The site on adenylate kinase posed a problem of mixed chemistry: leucine, methionine and phenylalanine side chains lay among lysines, arginines and exposed backbone groups. A binder had to cover the nonpolar surfaces without leaving their polar neighbours cut off from both water and hydrogen-bond partners.

Target sequence: MRLIFLGPFGTGKETQATILAEYWQLPYLALGDILRQAIAQETFLGLKAQSFMKQGKLVPDTLFIELLRQRLNQSDARRGWVLDGFPRNLSQAQALEQLLQEIGQRYDWVINFEVSLNTLLKRMLGQGDQNYTQPKLAQRLEVYPKQTAPINLIEFYQSRHCLKTIDGNLSVPVVTSSLQELLDLQVAV

Starting design, a 64-residue minibinder with three helices: MKRKKIVENPEELEPLRLQIKIVALYYSYAPTDEDADRYFQIFRRLLEGLSPDEAEEFMIGLYS

A model of the two together, with the target as the first chain:
């Protein structure tokens, strides 16, 4: 099984990705962790990516693709994986598609966690913490679509008949049950 | 890019970190590439108020 998770931090996707990775005994591949480990190990790719970040620049997609190539070629990833944090846009999805073709792999499902921005802001601010004065910036930024990922990224995976969407506004247990039904998982009794 | 003053007051750091997290969410929800670039530039400028090590962790956090 090879799964791709879409959605920002705070959606509960990491909890669900970990559950599924354990169920199939597959590596959970978070791009942030791959990057952090490469930096800590002082690899060529890790130090190069770190240089971009120290300059306040986005890490180039080509660098992430090479990090992923090295990671996906490891023995523990040969039977499958759960990928999180990449892709985040259409260009990255196309680059990932090309990488997987080059290494003879194919993903099974792309899991899209839909959570409203307002829900994530409320979770971040906490229920009892009304002392945060949101800048004028945050108030002016509240008007957004329901979709968590860019529409062209969603359409890309929809056209491939591999996208499954989860209502991430719901509680963690409800989201877990929805995933188990969607993926036809065997419930342990 | 000009070096910005790092925020040294601990009571000012918490609001800064929260602003950075909020802008990072807006970046993730940006409906267009133009909006995403605008939010990234705001994010980057806010990071100038943090130590280099903490700013790096927020940059990595964009890929979570």

Every structure and binding effect described here was a computational prediction rather than a measurement. Each mutant was made from the working design, meaning the best so far, and its mutation was carried forward only if it did better.

## Mutant 1: L62A

The binder's Leu62, in helix 3, hydrogen-bonded through its backbone to target Arg88. In the L62A variant, the predicted interaction with the target was weakened. Alanine only grazed Arg88, and distant contacts also lapsed, including binder Tyr29 with target Pro8 and binder Phe40 with target Lys57. Alanine offers the same backbone groups, so leucine's bulk may have helped hold the binder in position.

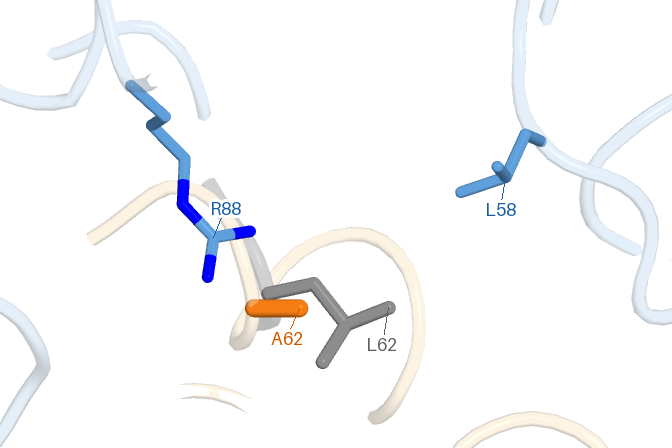
L62A beside target Leu58 and Arg88, with the old side chain in gray, the new one in orange and target residues in blue. Here and below, any dashes link polar atoms that lie close in one sampled model; some don't hold up in repeat predictions, and the text doesn't count them.

## Mutant 2: R38Q

In helix 2, the binder's Arg38 only brushed target Leu141. The R38Q variant, set against the working design, was predicted to be an equivalent binder. Glutamine found no lasting partner on the target, which suggested that the positive charge had contributed little.

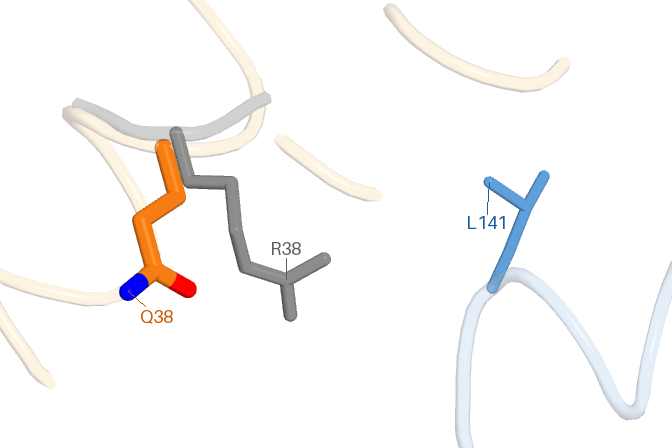
R38Q near target Leu141.

## Mutant 3: Y29T

Binder Tyr29, in helix 1, lay against target Pro8, Ser116, Leu117, Leu120 and Thr148 and hydrogen-bonded to the backbone of Val115. With Y29T, the binder appeared in the model to bind just as tightly. Threonine kept the Pro8 contact and hydrogen-bonded to target Gln147, while binder Tyr26 gained a bond to the backbone of target Leu137. These polar contacts may have offset the lost packing.

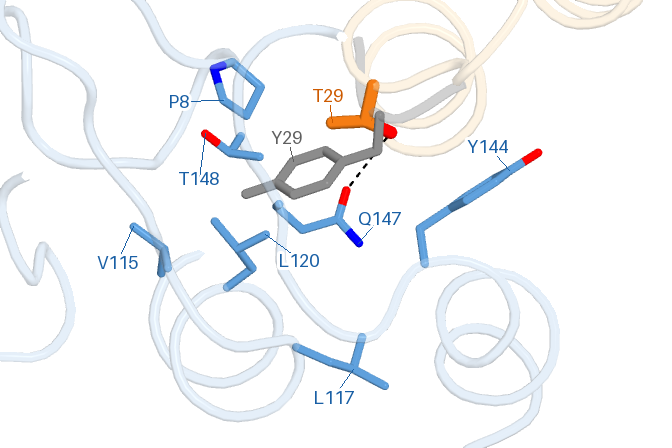
Y29T among target Pro8, Val115, Leu117, Leu120 and Gln147.

## Mutant 4: E57G

Glu57, in the binder's helix 3, formed a salt bridge with target Arg36. With E57G, the prediction was that the binder might well bind just as before. Glycine made no stable contact, and the backbone bond from binder Leu62 to target Arg88 also disappeared. The salt bridge was probably worth little, as is common when water competes for both charges.

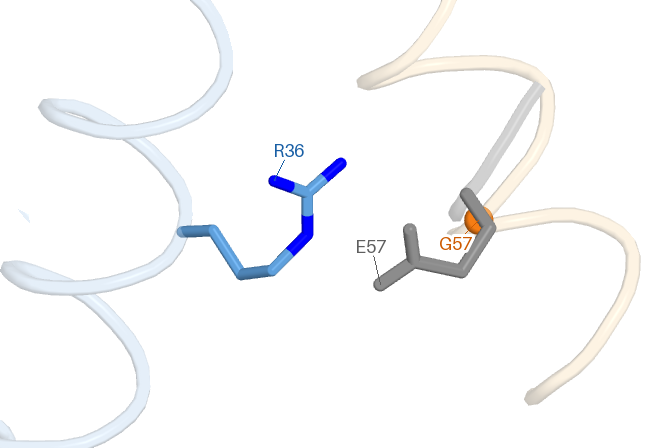
E57G opposite target Arg36.

## Mutant 5: R38Y

An aromatic ring replaced binder Arg38, which had skimmed target Leu141. In the R38Y variant, the computed interaction was preserved. Tyrosine rested on target Arg140 and binder Pro31 reached target Pro145, but binder Tyr39 left Leu141. The mutation seemed to exchange peripheral contacts for others of similar value.

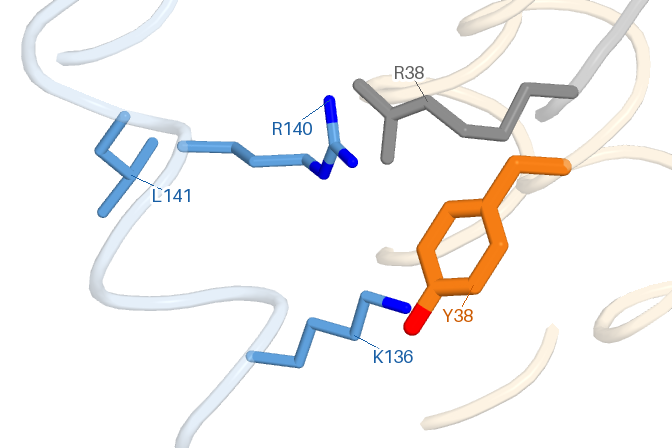
R38Y with target Lys136, Arg140 and Leu141.

## Mutant 6: Y29M

Methionine replaced binder Tyr29, removing the ring that covered target Pro8, Leu117 and Leu120 and the hydrogen bond to Val115. Set against the working design, Y29M was predicted to be a stronger binder. Methionine nestled against target Pro8, Leu120, Pro145 and Thr148, while binder Tyr26 gained target Pro145 and binder Tyr27 gained target Leu58. A flexible hydrophobic chain probably fitted this largely nonpolar patch better than rigid tyrosine or short threonine. Y29M became the working design.

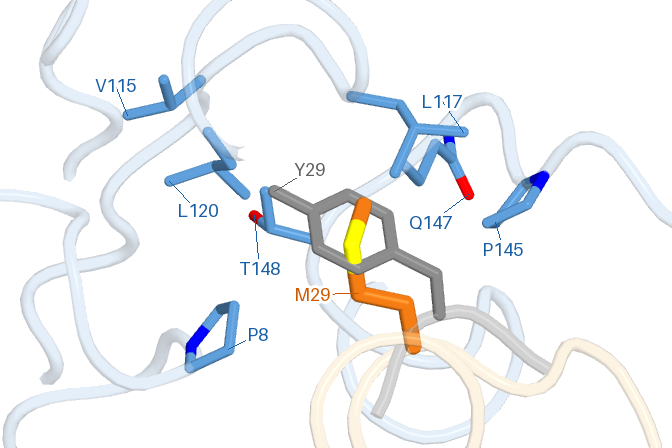
Y29M among target Pro8, Leu120, Pro145 and Thr148.

## Mutant 7: R44N

The binder's Arg44, in helix 2, leaned on target Gly56. With R44N, the modelled binder appeared to hold the target equally tightly. Asparagine stayed against Gly56 and hydrogen-bonded to its backbone, and the binder's loop residues Leu13 and Glu14 picked up contacts around target Lys136. The contacts did not explain why these additions brought no gain.

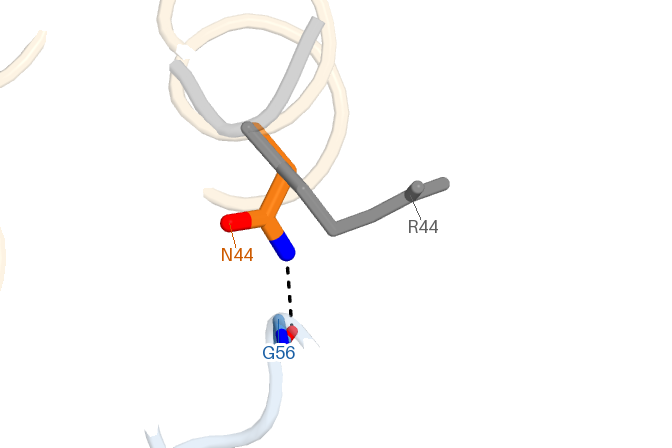
R44N beside target Gly56.

## Mutant 8: L18F

Binder Leu18, in helix 1, sat against target Met124 and Leu125. With L18F, the binder was expected to bind much as before. Phenylalanine kept both partners and reached target Tyr132, but binder Ile22 parted from target Leu121. The patch apparently had room for a larger hydrophobic group without rewarding it.

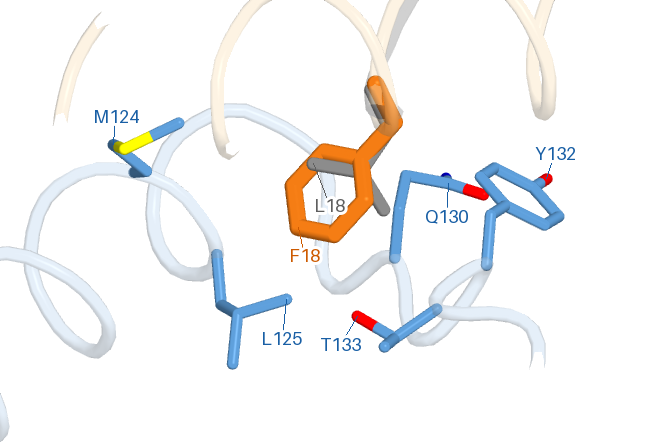
L18F with target Met124, Leu125 and Tyr132.

## Mutant 9: M59L

Met59, in the binder's helix 3, touched target Met53. In the L59-bearing variant, M59L, the predicted interaction was maintained. Leucine contacted both Met53 and target Gly56, while binder Tyr63 lost its contact with target Leu35 and its bond to the Val59 backbone. Either nonpolar side chain seemed adequate for covering Met53.

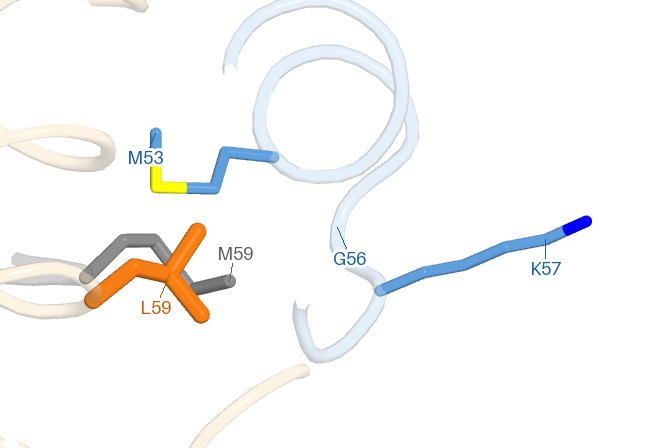
M59L near target Met53, Gly56 and Lys57.

## Mutant 10: I22L

In helix 1, binder Ile22 contacted target Leu121 and Leu137. Compared with the working design, I22L was computed to be an equivalent binder. Leucine retained Leu137 and traded Leu121 for target Met124. Moving the side chain's branch probably just redistributed packing across a broad hydrophobic surface.

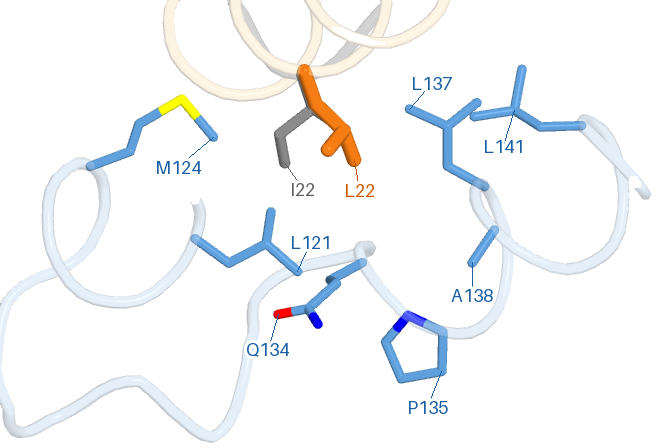
I22L among target Leu121, Met124 and Leu137.

## Mutant 11: S64N

The binder's C-terminal Ser64 made a backbone hydrogen bond to target Arg88. With S64N, binding appeared just as tight in the prediction. Asparagine lost that bond and made only glancing contact with target residues including Lys13, Gly32 and Asp33. Binder Tyr26 gained a bond to the backbone of target Ala138, which may have compensated, or the terminus may simply have mattered little.

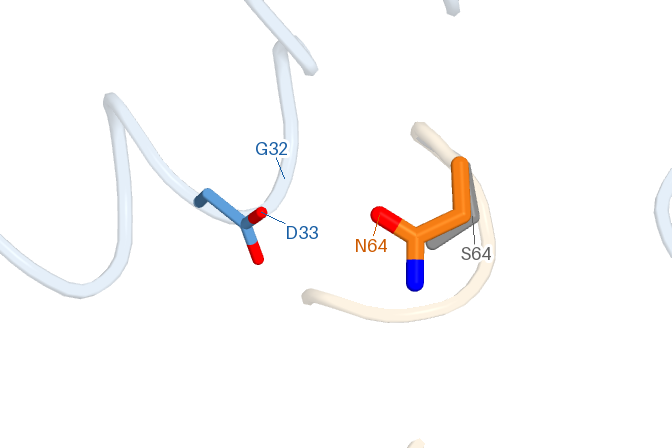
S64N near target Gly32 and Asp33.

## Mutant 12: R38K

Lysine kept the charge of binder Arg38, which now lay at the edge of contact with target Leu141 and Val143. With R38K, the model suggested that the binder might well bind as before. Lysine only grazed Val143. With glutamine and tyrosine also tolerated, this position seemed too peripheral to discriminate among side chains.

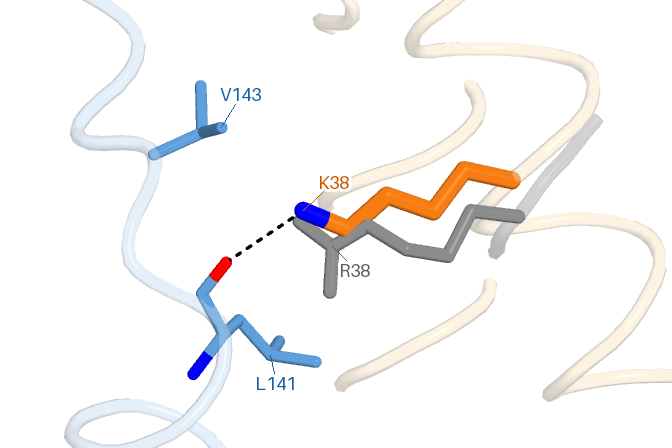
R38K near target Leu141 and Val143.

## Mutant 13: R44K

Binder Arg44, resting on target Gly56, was exchanged for lysine. In the R44K variant, the modelled interaction was preserved. Lysine also lay against Gly56, although binder Phe40 drew away from it. As with asparagine, the result implied that this contact did not require arginine's guanidinium group.

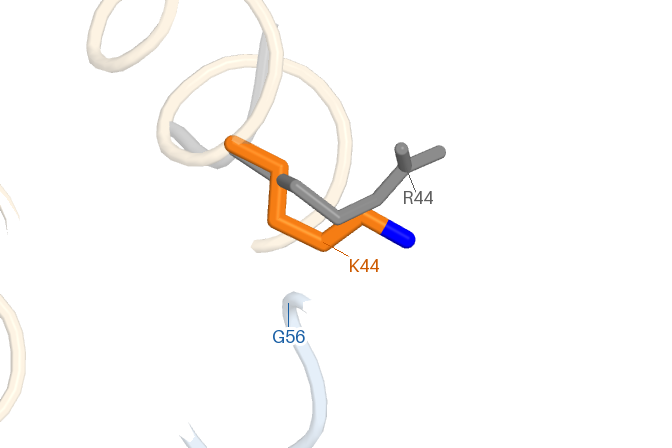
R44K beside target Gly56.

## Mutant 14: Y63W

Binder Tyr63, in helix 3, was surrounded by target Leu31, Leu35, Val59 and Phe64, with hydrogen bonds to the backbones of Val59 and Gly32. The Y63W variant, set against the working design, was predicted to be a stronger binder. Tryptophan pressed against target Leu31, Phe64 and Arg88, keeping the backbone-to-backbone bond with Gly32 but giving up the bond to Val59. Its larger ring probably filled the pocket better, and indole is a good partner for arginine. Binder Arg38 also gained a bond to the backbone of target Arg140. Y63W joined Y29M in the working design.

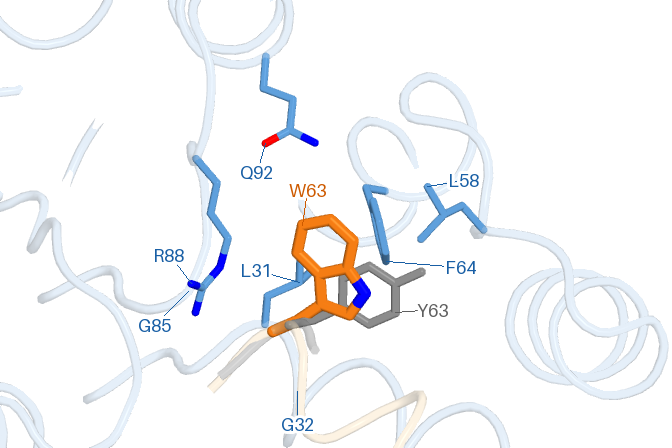
Y63W among target Leu31, Gly32, Phe64 and Arg88.

## Mutant 15: E56L

Glu56, in the binder's helix 3, touched and hydrogen-bonded to target Gln50. With E56L, the binder appeared in the prediction to bind more tightly. Leucine lost the hydrogen bond but spanned Gln50 and target Met53, plausibly adding nonpolar contact while avoiding the cost of partly burying a charge. Farther away, binder Leu13 met target Lys136 and Leu137, and binder Glu14 met target Pro135, so the benefit may not have been wholly local. E56L was carried forward.

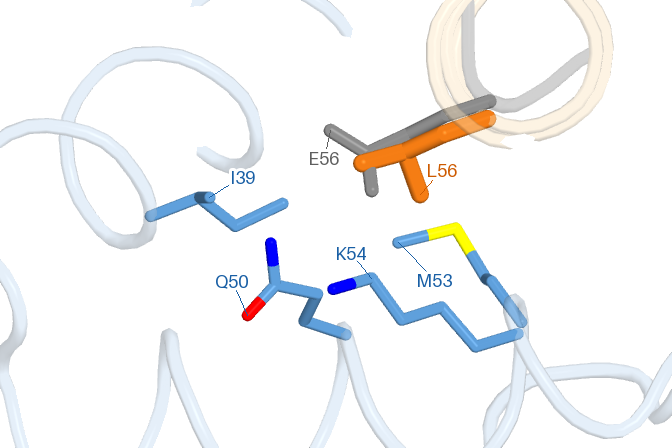
E56L with target Ile39, Gln50, Met53 and Lys54.

## Mutant 16: E57D

Aspartate shortened binder Glu57, the salt-bridge partner of target Arg36. With E57D, the binder was expected to bind about as avidly as before. The salt bridge survived. Since glycine had also been tolerated in the starting design, side-chain length here probably mattered little.

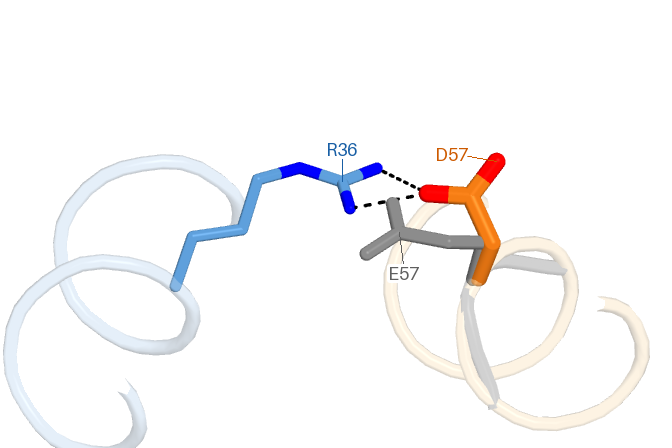
E57D opposite target Arg36.

## Mutant 17: Q19I

Binder Gln19, in helix 1, lay against target Leu137. In the Q19I variant, the computed interaction was weakened. Isoleucine made no persistent target contact, and the binder's loop lost the contacts that had arrived with E56L, although binder Pro15 and Leu18 reached target Tyr132. The shorter, β-branched side chain may have failed to reach Leu137 and changed how this end of the helix sat.

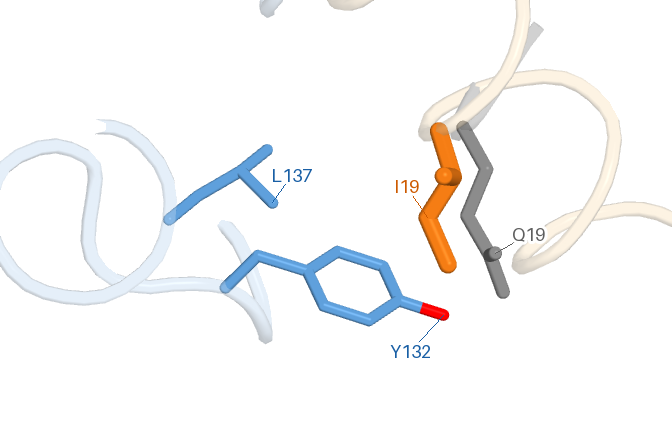
Q19I near target Tyr132 and Leu137.

## Mutant 18: E14D

Glu14, in the loop before the binder's helix 1, touched target Pro135 and Lys136 and hydrogen-bonded to the backbones of Lys136 and Leu137. Against the working design, E14D was predicted to be an equivalent binder. Aspartate reproduced all of these contacts, suggesting that the loop could present a carboxylate on a side chain of either length.

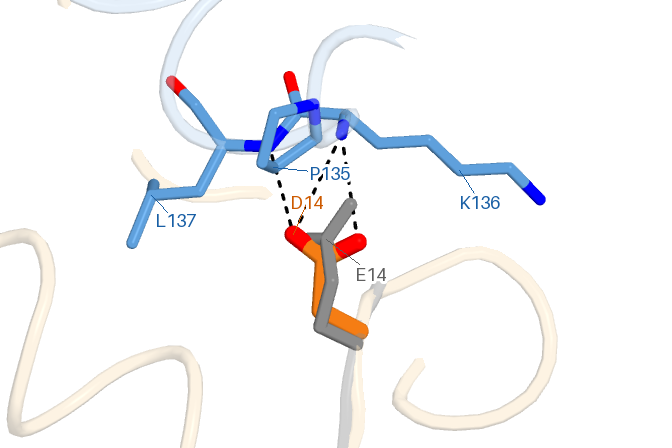
E14D beside target Pro135, Lys136 and Leu137.

## The resulting design and the target's preferences

The best design was Y29M/E56L/Y63W. It was predicted to be a far better binder than the starting design, and its interface was modelled with confidence.

Final sequence: MKRKKIVENPEELEPLRLQIKIVALYYSMAPTDEDADRYFQIFRRLLEGLSPDEALEFMIGLWS

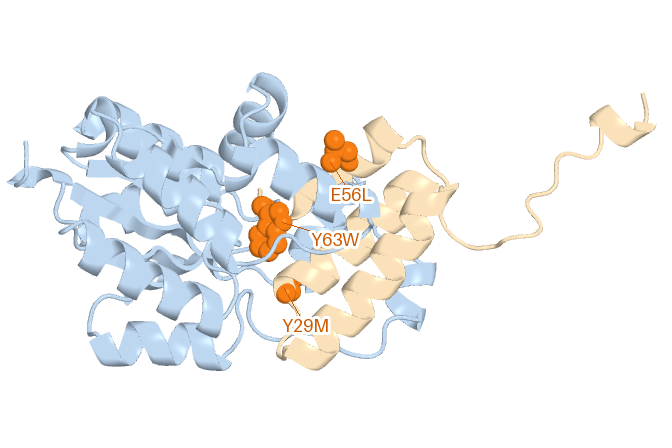
The final complex, with the target in pale blue, the binder in pale orange and the Y29M/E56L/Y63W side chains as orange spheres.

The predictions favored well-fitted hydrophobic side chains at three binder positions: flexible methionine at 29 against target Pro8, Leu120 and Pro145; leucine at 56 against target Gln50 and Met53; and tryptophan at 63 among target Leu31, Phe64 and Arg88. Each improved the design despite giving up a side-chain hydrogen bond.

Around them, binder Leu18, Ile22 and Met59 covered nonpolar target residues and accepted the hydrophobic replacements tried. Binder Leu25, Tyr26, Phe40 and Ile60 also lined the modelled interface but were never varied. Either acidic residue suited binder position 14, and the mutations at 38, 44, 57 and 64 made little predicted difference, even when they removed a salt bridge or added a hydrogen bond.

The predictions disfavored trimming binder Leu62 to alanine and replacing binder Gln19 with isoleucine. They favored keeping those residues, and adding nonpolar surface where its shape and reach matched the target.